# Designing a minibinder for glycine cleavage system H protein

A surface that mixes aromatic rings with amides and acids poses a chemical problem: a binder must cover the rings while leaving the polar groups with partners or access to water. The site on bacterial glycine cleavage system H protein was such a surface, and the binder was a helical miniprotein of 82 residues. All structures and outcomes described here were computed, and none was tested experimentally.

Target sequence: MERMLKVSQEHVWIGIEDQHVFFGLTNYGQSELGQIISVDLPEVGDKVERGEPFGEVESISTVSELIAPVSGTVLAINPELENHPAVINEDPYSEGWMIEVRLKDDSEIKSLMDMDEYYHFVFPDRQ

Starting binder sequence: MAEAIIERTRELKRESQEYGQKIKGHPLFPRLMLVYDRVQPYYVAVLRGRASPETYEELRRLLEELVEVLEEVKAEAARRAQ

Backbone model:
Amino acid sequence: MERMLKVSQEHVWIGIEDQHVFFGLTNYGQSELGQIISVDLPEVGDKVERGEPFGEVESISTVSELIAPVSGTVLAINPELENHPAVINEDPYSEGWMIEVRLKDDSEIKSLMDMDEYYHFVFPDRQ
Amino acid sequence: MAEAIIERTRELKRESQEYGQKIKGHPLFPRLMLVYDRVQPYYVAVLRGRASPETYEELRRLLEELVEVLEEVKAEAARRAQ
């Protein structure tokens, strides 16, 4: 099965592989923030809760909270982000992933948007 | 085969990010972002060595579409620079 990509209204994508998901910023999300200079992420073993912050991202212009699209336990953190946070701008859906999470409740995925719904949400007057 | 399409995709992704910043607010911006995003699952499948012939076919088609959108974006960016 091809990789399944779901997106929240807070511009966080999840990439789904069985009971594990990866979190990252959408391309639209990173473009709105501008150049990212640092991220503050949870530790392995921490719990994240849907709708609550799981970390922060600092760009040249602002600091923004990263809102968890689904709940679970952190399994891994992208090691590249400490020294090269700009990878989030450069390759948001591949090299720019942020955390890997073991899902608490996979029913939460059903409330997330697919990419077409997301782009309609972000660009409501586009076809 | 795989190496060439991976390198081509990386080039087009880089151009998309560069030129996307130049045309923010224009109707071409959401079109560029949509095609950029549609490329990603096929590109990842190729990177992981899991691409079927159908995956390569679709990636090539999406890359052709991305080139077409980028040509329009570059023309618009050139007009704004005047």

Each mutant was made from the best design so far, called the baseline, and compared with it. At the start, the binder's first helix and the following loop made polar contacts, while its second helix lay against the target's Y28, Y93, Y119 and F123.

## The loop and the second helix

The binder edit K24->L was computed to be unfavorable. In the loop, K24 had formed a salt bridge with the target's E32 and a hydrogen bond to the backbone of its S31. Leucine could do neither and only grazed S31. The binder's D37 gained a hydrogen bond to target N27, but its Y36 lost contact with target Y93. A hydrocarbon side chain probably suited this polar edge less well.

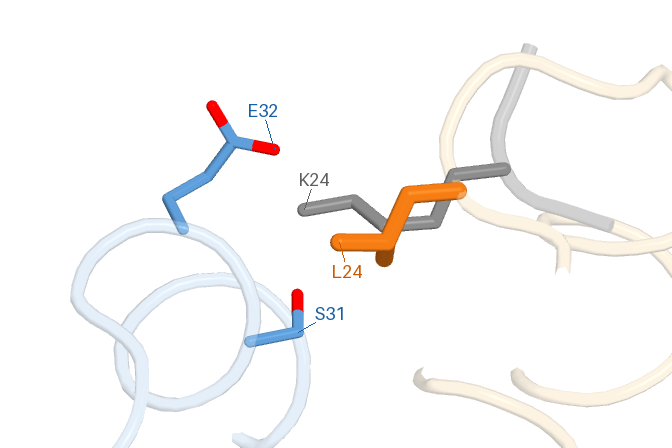
K24->L is shown with target S31 and E32, with the old side chain in gray, the new one in orange and target residues in blue. Dashes in these pictures mark polar contacts in a single prediction; a bond that most other predictions lack is treated as absent in the text.

M33->Q, in the second helix, was predicted to bind better. Methionine had rested against the target's N27, Y28 and F123. Glutamine stayed against N27 and F123 and added hydrogen bonds to N27 and the backbone of Y28. It probably helped by offering similar reach while satisfying polar groups beside the rings. This mutant became the baseline.

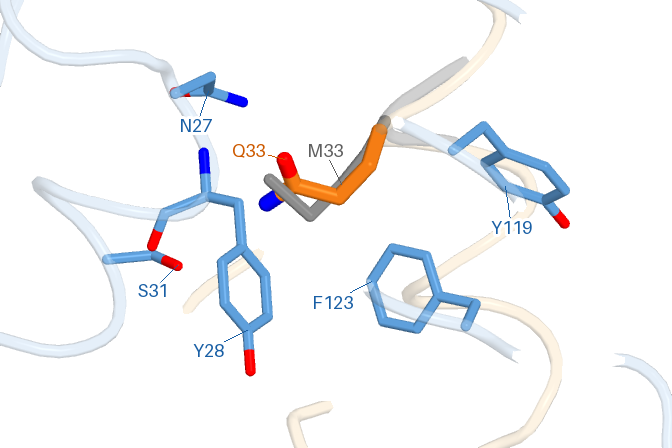
M33->Q is shown with target N27, Y28, S31, Y119 and F123.

L34->V, one residue along, ranked lower and was dropped. Both side chains leaned on the target's Y119, and the binder's D37 gained contact with that ring. The contacts did not explain the result, although valine is shorter and generally less comfortable in a helix.

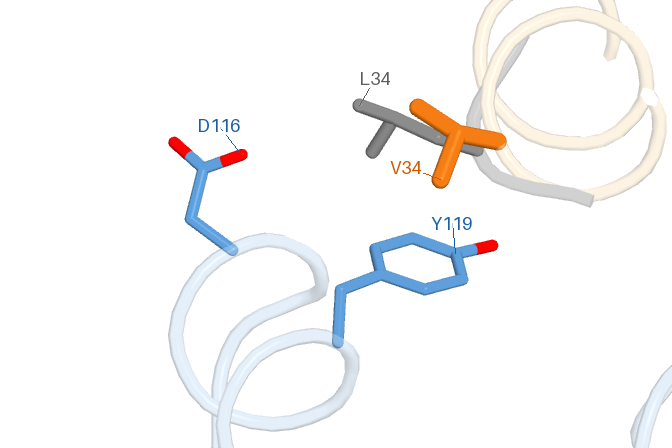
L34->V is shown beside target D116 and Y119.

With Y36->D, the modelled interface deteriorated sharply. From the second helix, the tyrosine had spread across the target's N27, P92 and Y93, whereas aspartate made only a hydrogen bond to N27. New hydrogen bonds appeared elsewhere, but binder K13 lost its salt bridge with target D91, and binder Q17 its bond to the backbone of target N89. Losing the broad ring was a likely cause, perhaps aggravated by placing a negative charge near an acidic stretch of the target.

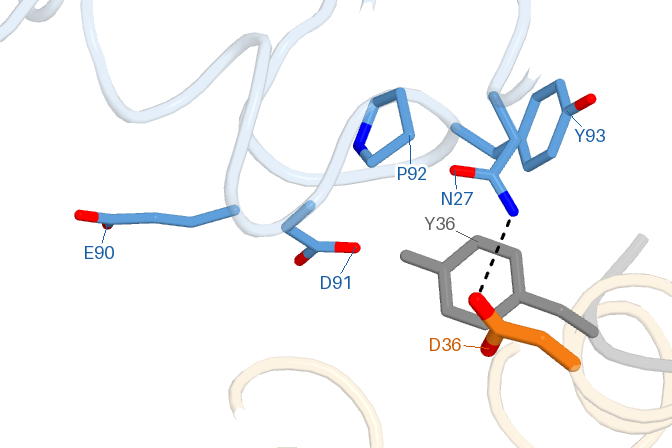
Y36->D is shown with target N27, E90, D91, P92 and Y93.

P30->A, near the start of the second helix, was predicted to bind worse. Alanine touched the target's Y119 and F123 just as proline had, so the contacts offered no clear reason. The baseline kept its proline.

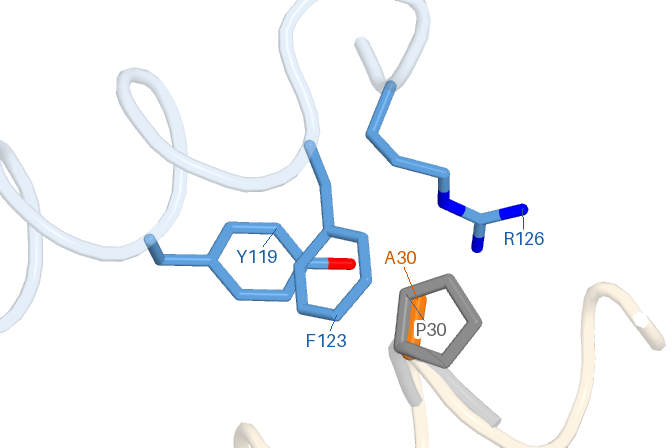
P30->A is shown near target Y119, F123 and R126.

## The middle of the second helix and its neighbors

Y36->T was predicted to be severely damaging. The binder could no longer be placed reliably on the target, so no new contacts could be read. Threonine carried no charge, which suggested that the shared problem with aspartate was the missing ring against the target's N27, P92 and Y93.

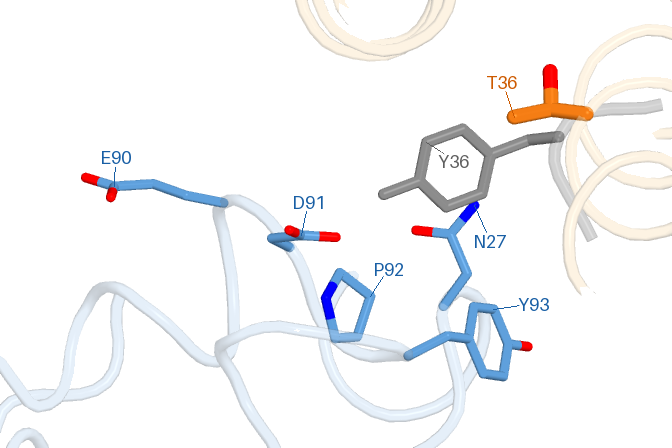
Y36->T is shown with target N27, P92 and Y93 and their neighbors.

D37->W ranked far lower. Aspartate had hydrogen-bonded to the target's Y93 while nestling against that residue and M115. With tryptophan, the arrangement of the complex became uncertain. A bulky indole may not have fitted there, and it could not accept a hydrogen bond as the carboxylate could.

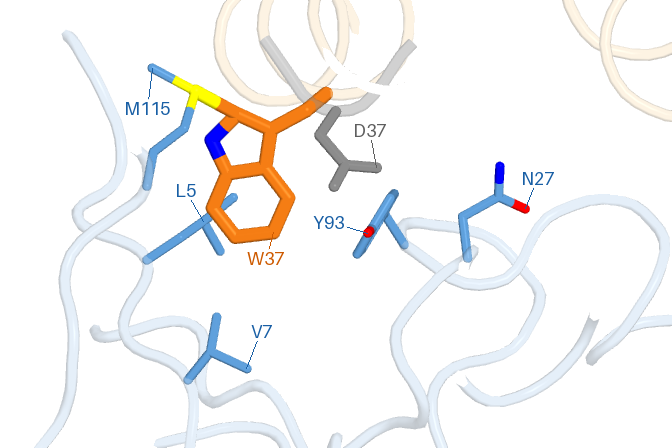
D37->W is shown among target L5, V7, N27, Y93 and M115.

The combination of Q17->L, Y36->Q and L47->N was computed to be highly unfavorable, and gave no dependable binding geometry. In the first helix, Q17 had hydrogen-bonded to the target's N27 and the backbone of its N89, which a leucine side chain could not do. The binder also lost its Y36 ring, while L47 had only brushed target S94. The change at position 36 might have sufficed, given the earlier mutants, but the effects could not be separated.

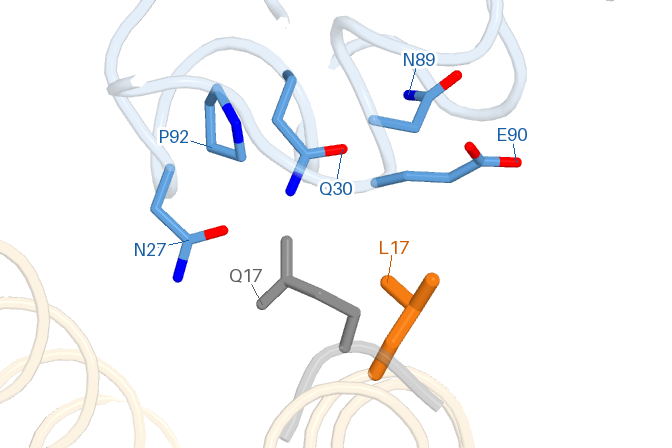
Q17->L is shown with target N27, Q30, N89, E90 and P92.

Q17->H, Y36->L and D37->E together were predicted to bind far worse, again without a trustworthy placement. Each edit preserved something: histidine could form hydrogen bonds, leucine was hydrophobic and glutamate was acidic. Keeping the broad chemical class was apparently not enough around the target's N27 and Y93, though no single edit could be blamed. The baseline still carried only M33->Q.

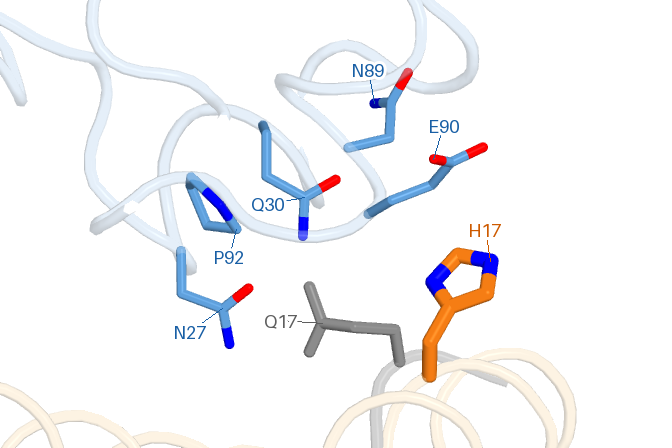
Q17->H is shown laid onto the baseline's pose, with target N27, Q30, N89, E90 and P92.

## The face toward the target's aromatic residues

With P30->A, Q33->I and L34->V together, the modelled interface improved. On the binder, A30 kept contact with target F123 but left Y119, while V34 stayed against Y119. Isoleucine gave up glutamine's hydrogen bonds and lay against the target's N27, Y28 and F123. Nearby, binder F29 reached target Y28 and binder Q21 gained hydrogen bonds to the side chain and backbone of target S31, although binder K24 lost its salt bridge.

All three edits entered the baseline. P30->A and L34->V had each ranked lower alone, and Q33->I was never tested alone, so the gain belonged to the set. These neighbors on one helical face may have settled against the rings better in combination.

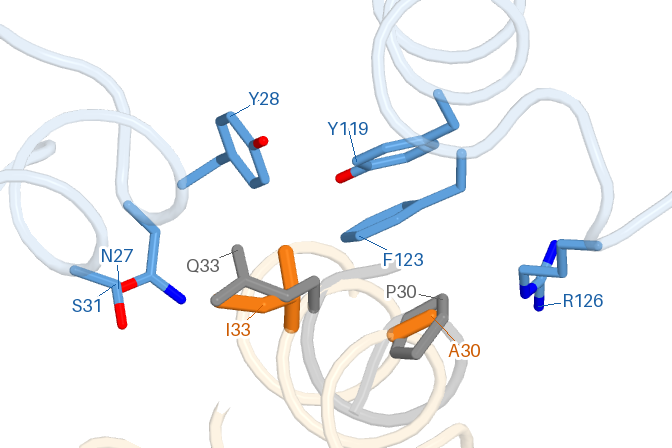
Q33->I and P30->A are shown with target N27, Y28, S31, Y119, F123 and R126.

The mutant carrying F29->L, I33->S and D37->I ranked far lower, and its position on the target was unresolved. In the baseline, F29 and I33 had both covered the target's Y28 and F123, and D37 had hydrogen-bonded to the target's N27, Y93 and Y119. The edits reduced nonpolar surface and removed the carboxylate at once, and either loss could have mattered.

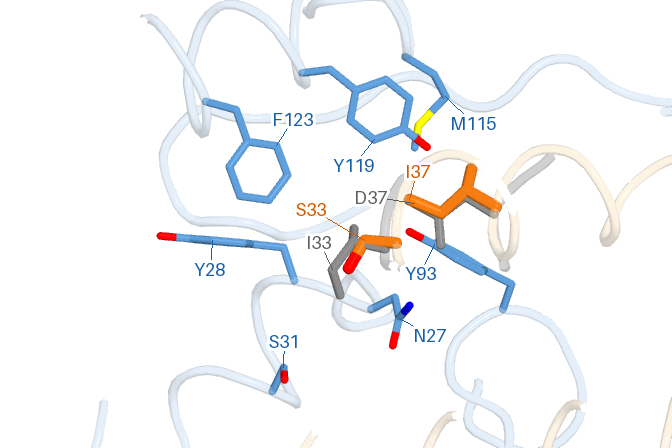
D37->I and I33->S are shown laid onto the baseline's pose, with target residues including N27, Y28, Y93, Y119 and F123.

Q17->W, D37->E and P41->E were jointly predicted to be very damaging, leaving no credible model of the complex. P41, in the second helix, had only skimmed the target's M1, whereas Q17 and D37 had both bonded to its N27. Larger side chains may have disturbed that polar network, but the individual contributions remained unknown.

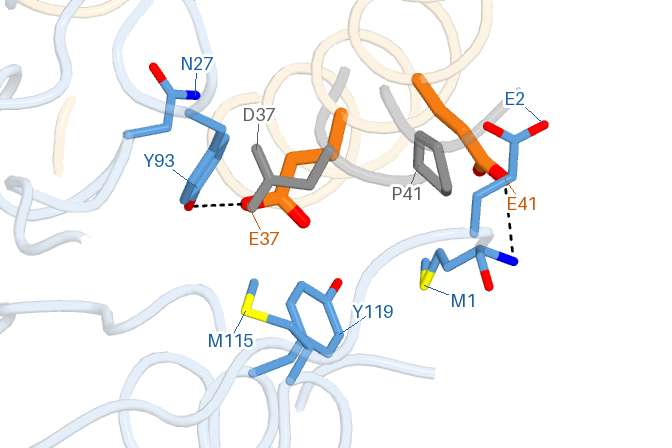
D37->E and P41->E are shown with target M1, E2, N27, Y93, M115 and Y119.

A30->W, Y36->N and P41->L together were computed to be strongly unfavorable, and no reliable binding mode emerged. Tryptophan added bulk where alanine had met the target's F123, and asparagine removed the ring from beside its P92 and Y93. The result matched the other replacements of Y36, although the accompanying edits may have contributed. The baseline was unchanged.

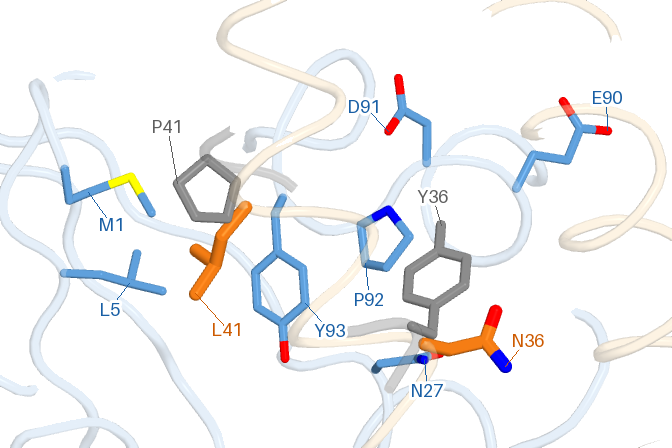
Y36->N and P41->L are shown with target residues including M1, L5, N27, P92 and Y93.

## Contacts along both helices

K13->M, in the first helix, was predicted to be advantageous and was carried forward. Lysine had formed a salt bridge with the target's D91. Methionine instead rested against that residue, and binder Q17 gained a hydrogen bond to target Q30. Exposed salt bridges often contribute little because water competes for both charges, so packing and a small adjustment nearby may have outweighed the loss.

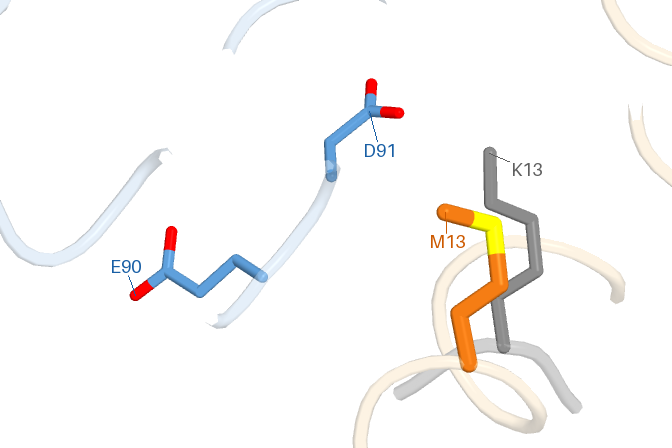
K13->M is shown beside target E90 and D91.

I33->T was predicted to bind worse. Isoleucine had contacted the target's N27, Y28 and F123, but threonine reached only F123. Binder K24 regained its salt bridge, while binder Q21 lost its bond to the side chain of target S31 and binder Y36 lost one to the backbone of target E90. Since polar glutamine had been favorable here, insufficient reach was a likelier explanation than polarity alone.

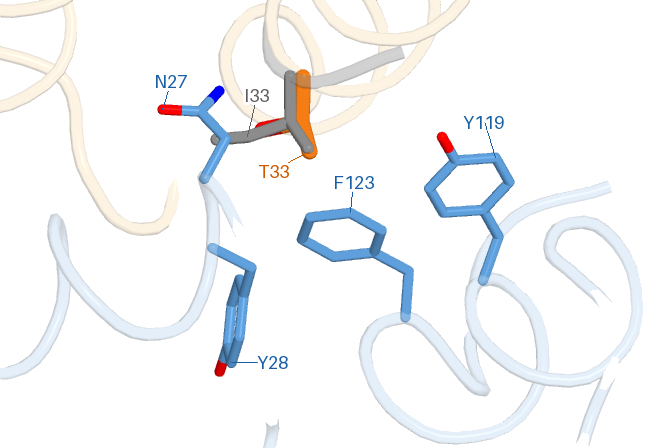
I33->T is shown with target N27, Y28, Y119 and F123.

A30->G, V44->N and R48->D, all in the second helix, together ranked far lower. Glycine hardly reached the target's F123, and N44, like valine before it, made only a glancing contact with target S94. D48 removed a positive charge from beside target R3 but found no stable partner. Elsewhere, the binder's M13, Q21 and I33 lost contacts with the target's D91, S31 and Y28, respectively. All three new residues generally favor helices less than those they replaced, so a loosened helix was one possible cause.

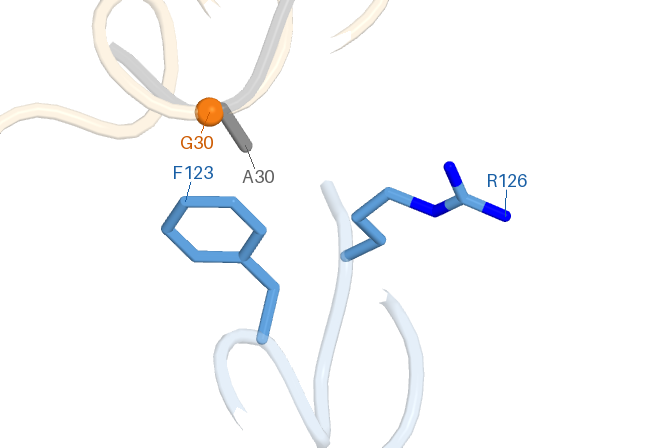
A30->G is shown near target F123 and R126.

## The whole interface

The best design carried K13->M, P30->A, M33->I and L34->V relative to the starting binder, and was predicted to bind far better than it, with a confidently modelled interface.

Final binder sequence: MAEAIIERTRELMRESQEYGQKIKGHPLFARLIVVYDRVQPYYVAVLRGRASPETYEELRRLLEELVEVLEEVKAEAARRAQ

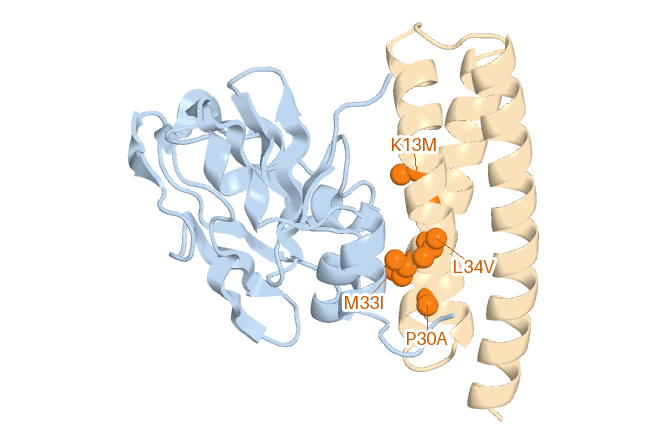
The final complex is shown with the target in pale blue, the binder in pale orange and the side chains that differ from the start as orange spheres.

The predictions favored a binder with tyrosine at position 36, lying across the target's N27, P92 and Y93, and a short aspartate at 37, hydrogen-bonded to the target's Y93 and Y119. Every mutant that replaced either ranked far lower. Over the target's Y28, Y119 and F123, they favored a nonpolar patch of binder F29, A30, I33 and V34, with the last three adopted as a set.

Around this center, the favored design used Q17 to hydrogen-bond to the target's N27, Q30 and N89, and Q21 and K24 to engage its S31, though neither glutamine was tested alone. Charge pairing by itself was a poor guide: methionine ranked above lysine at binder position 13, while lysine ranked above leucine at 24. The predictions argued against losing the ring at 36, adding bulk at 37, using a small polar residue at 33 and, more tentatively, placing several poor helix formers along the second helix.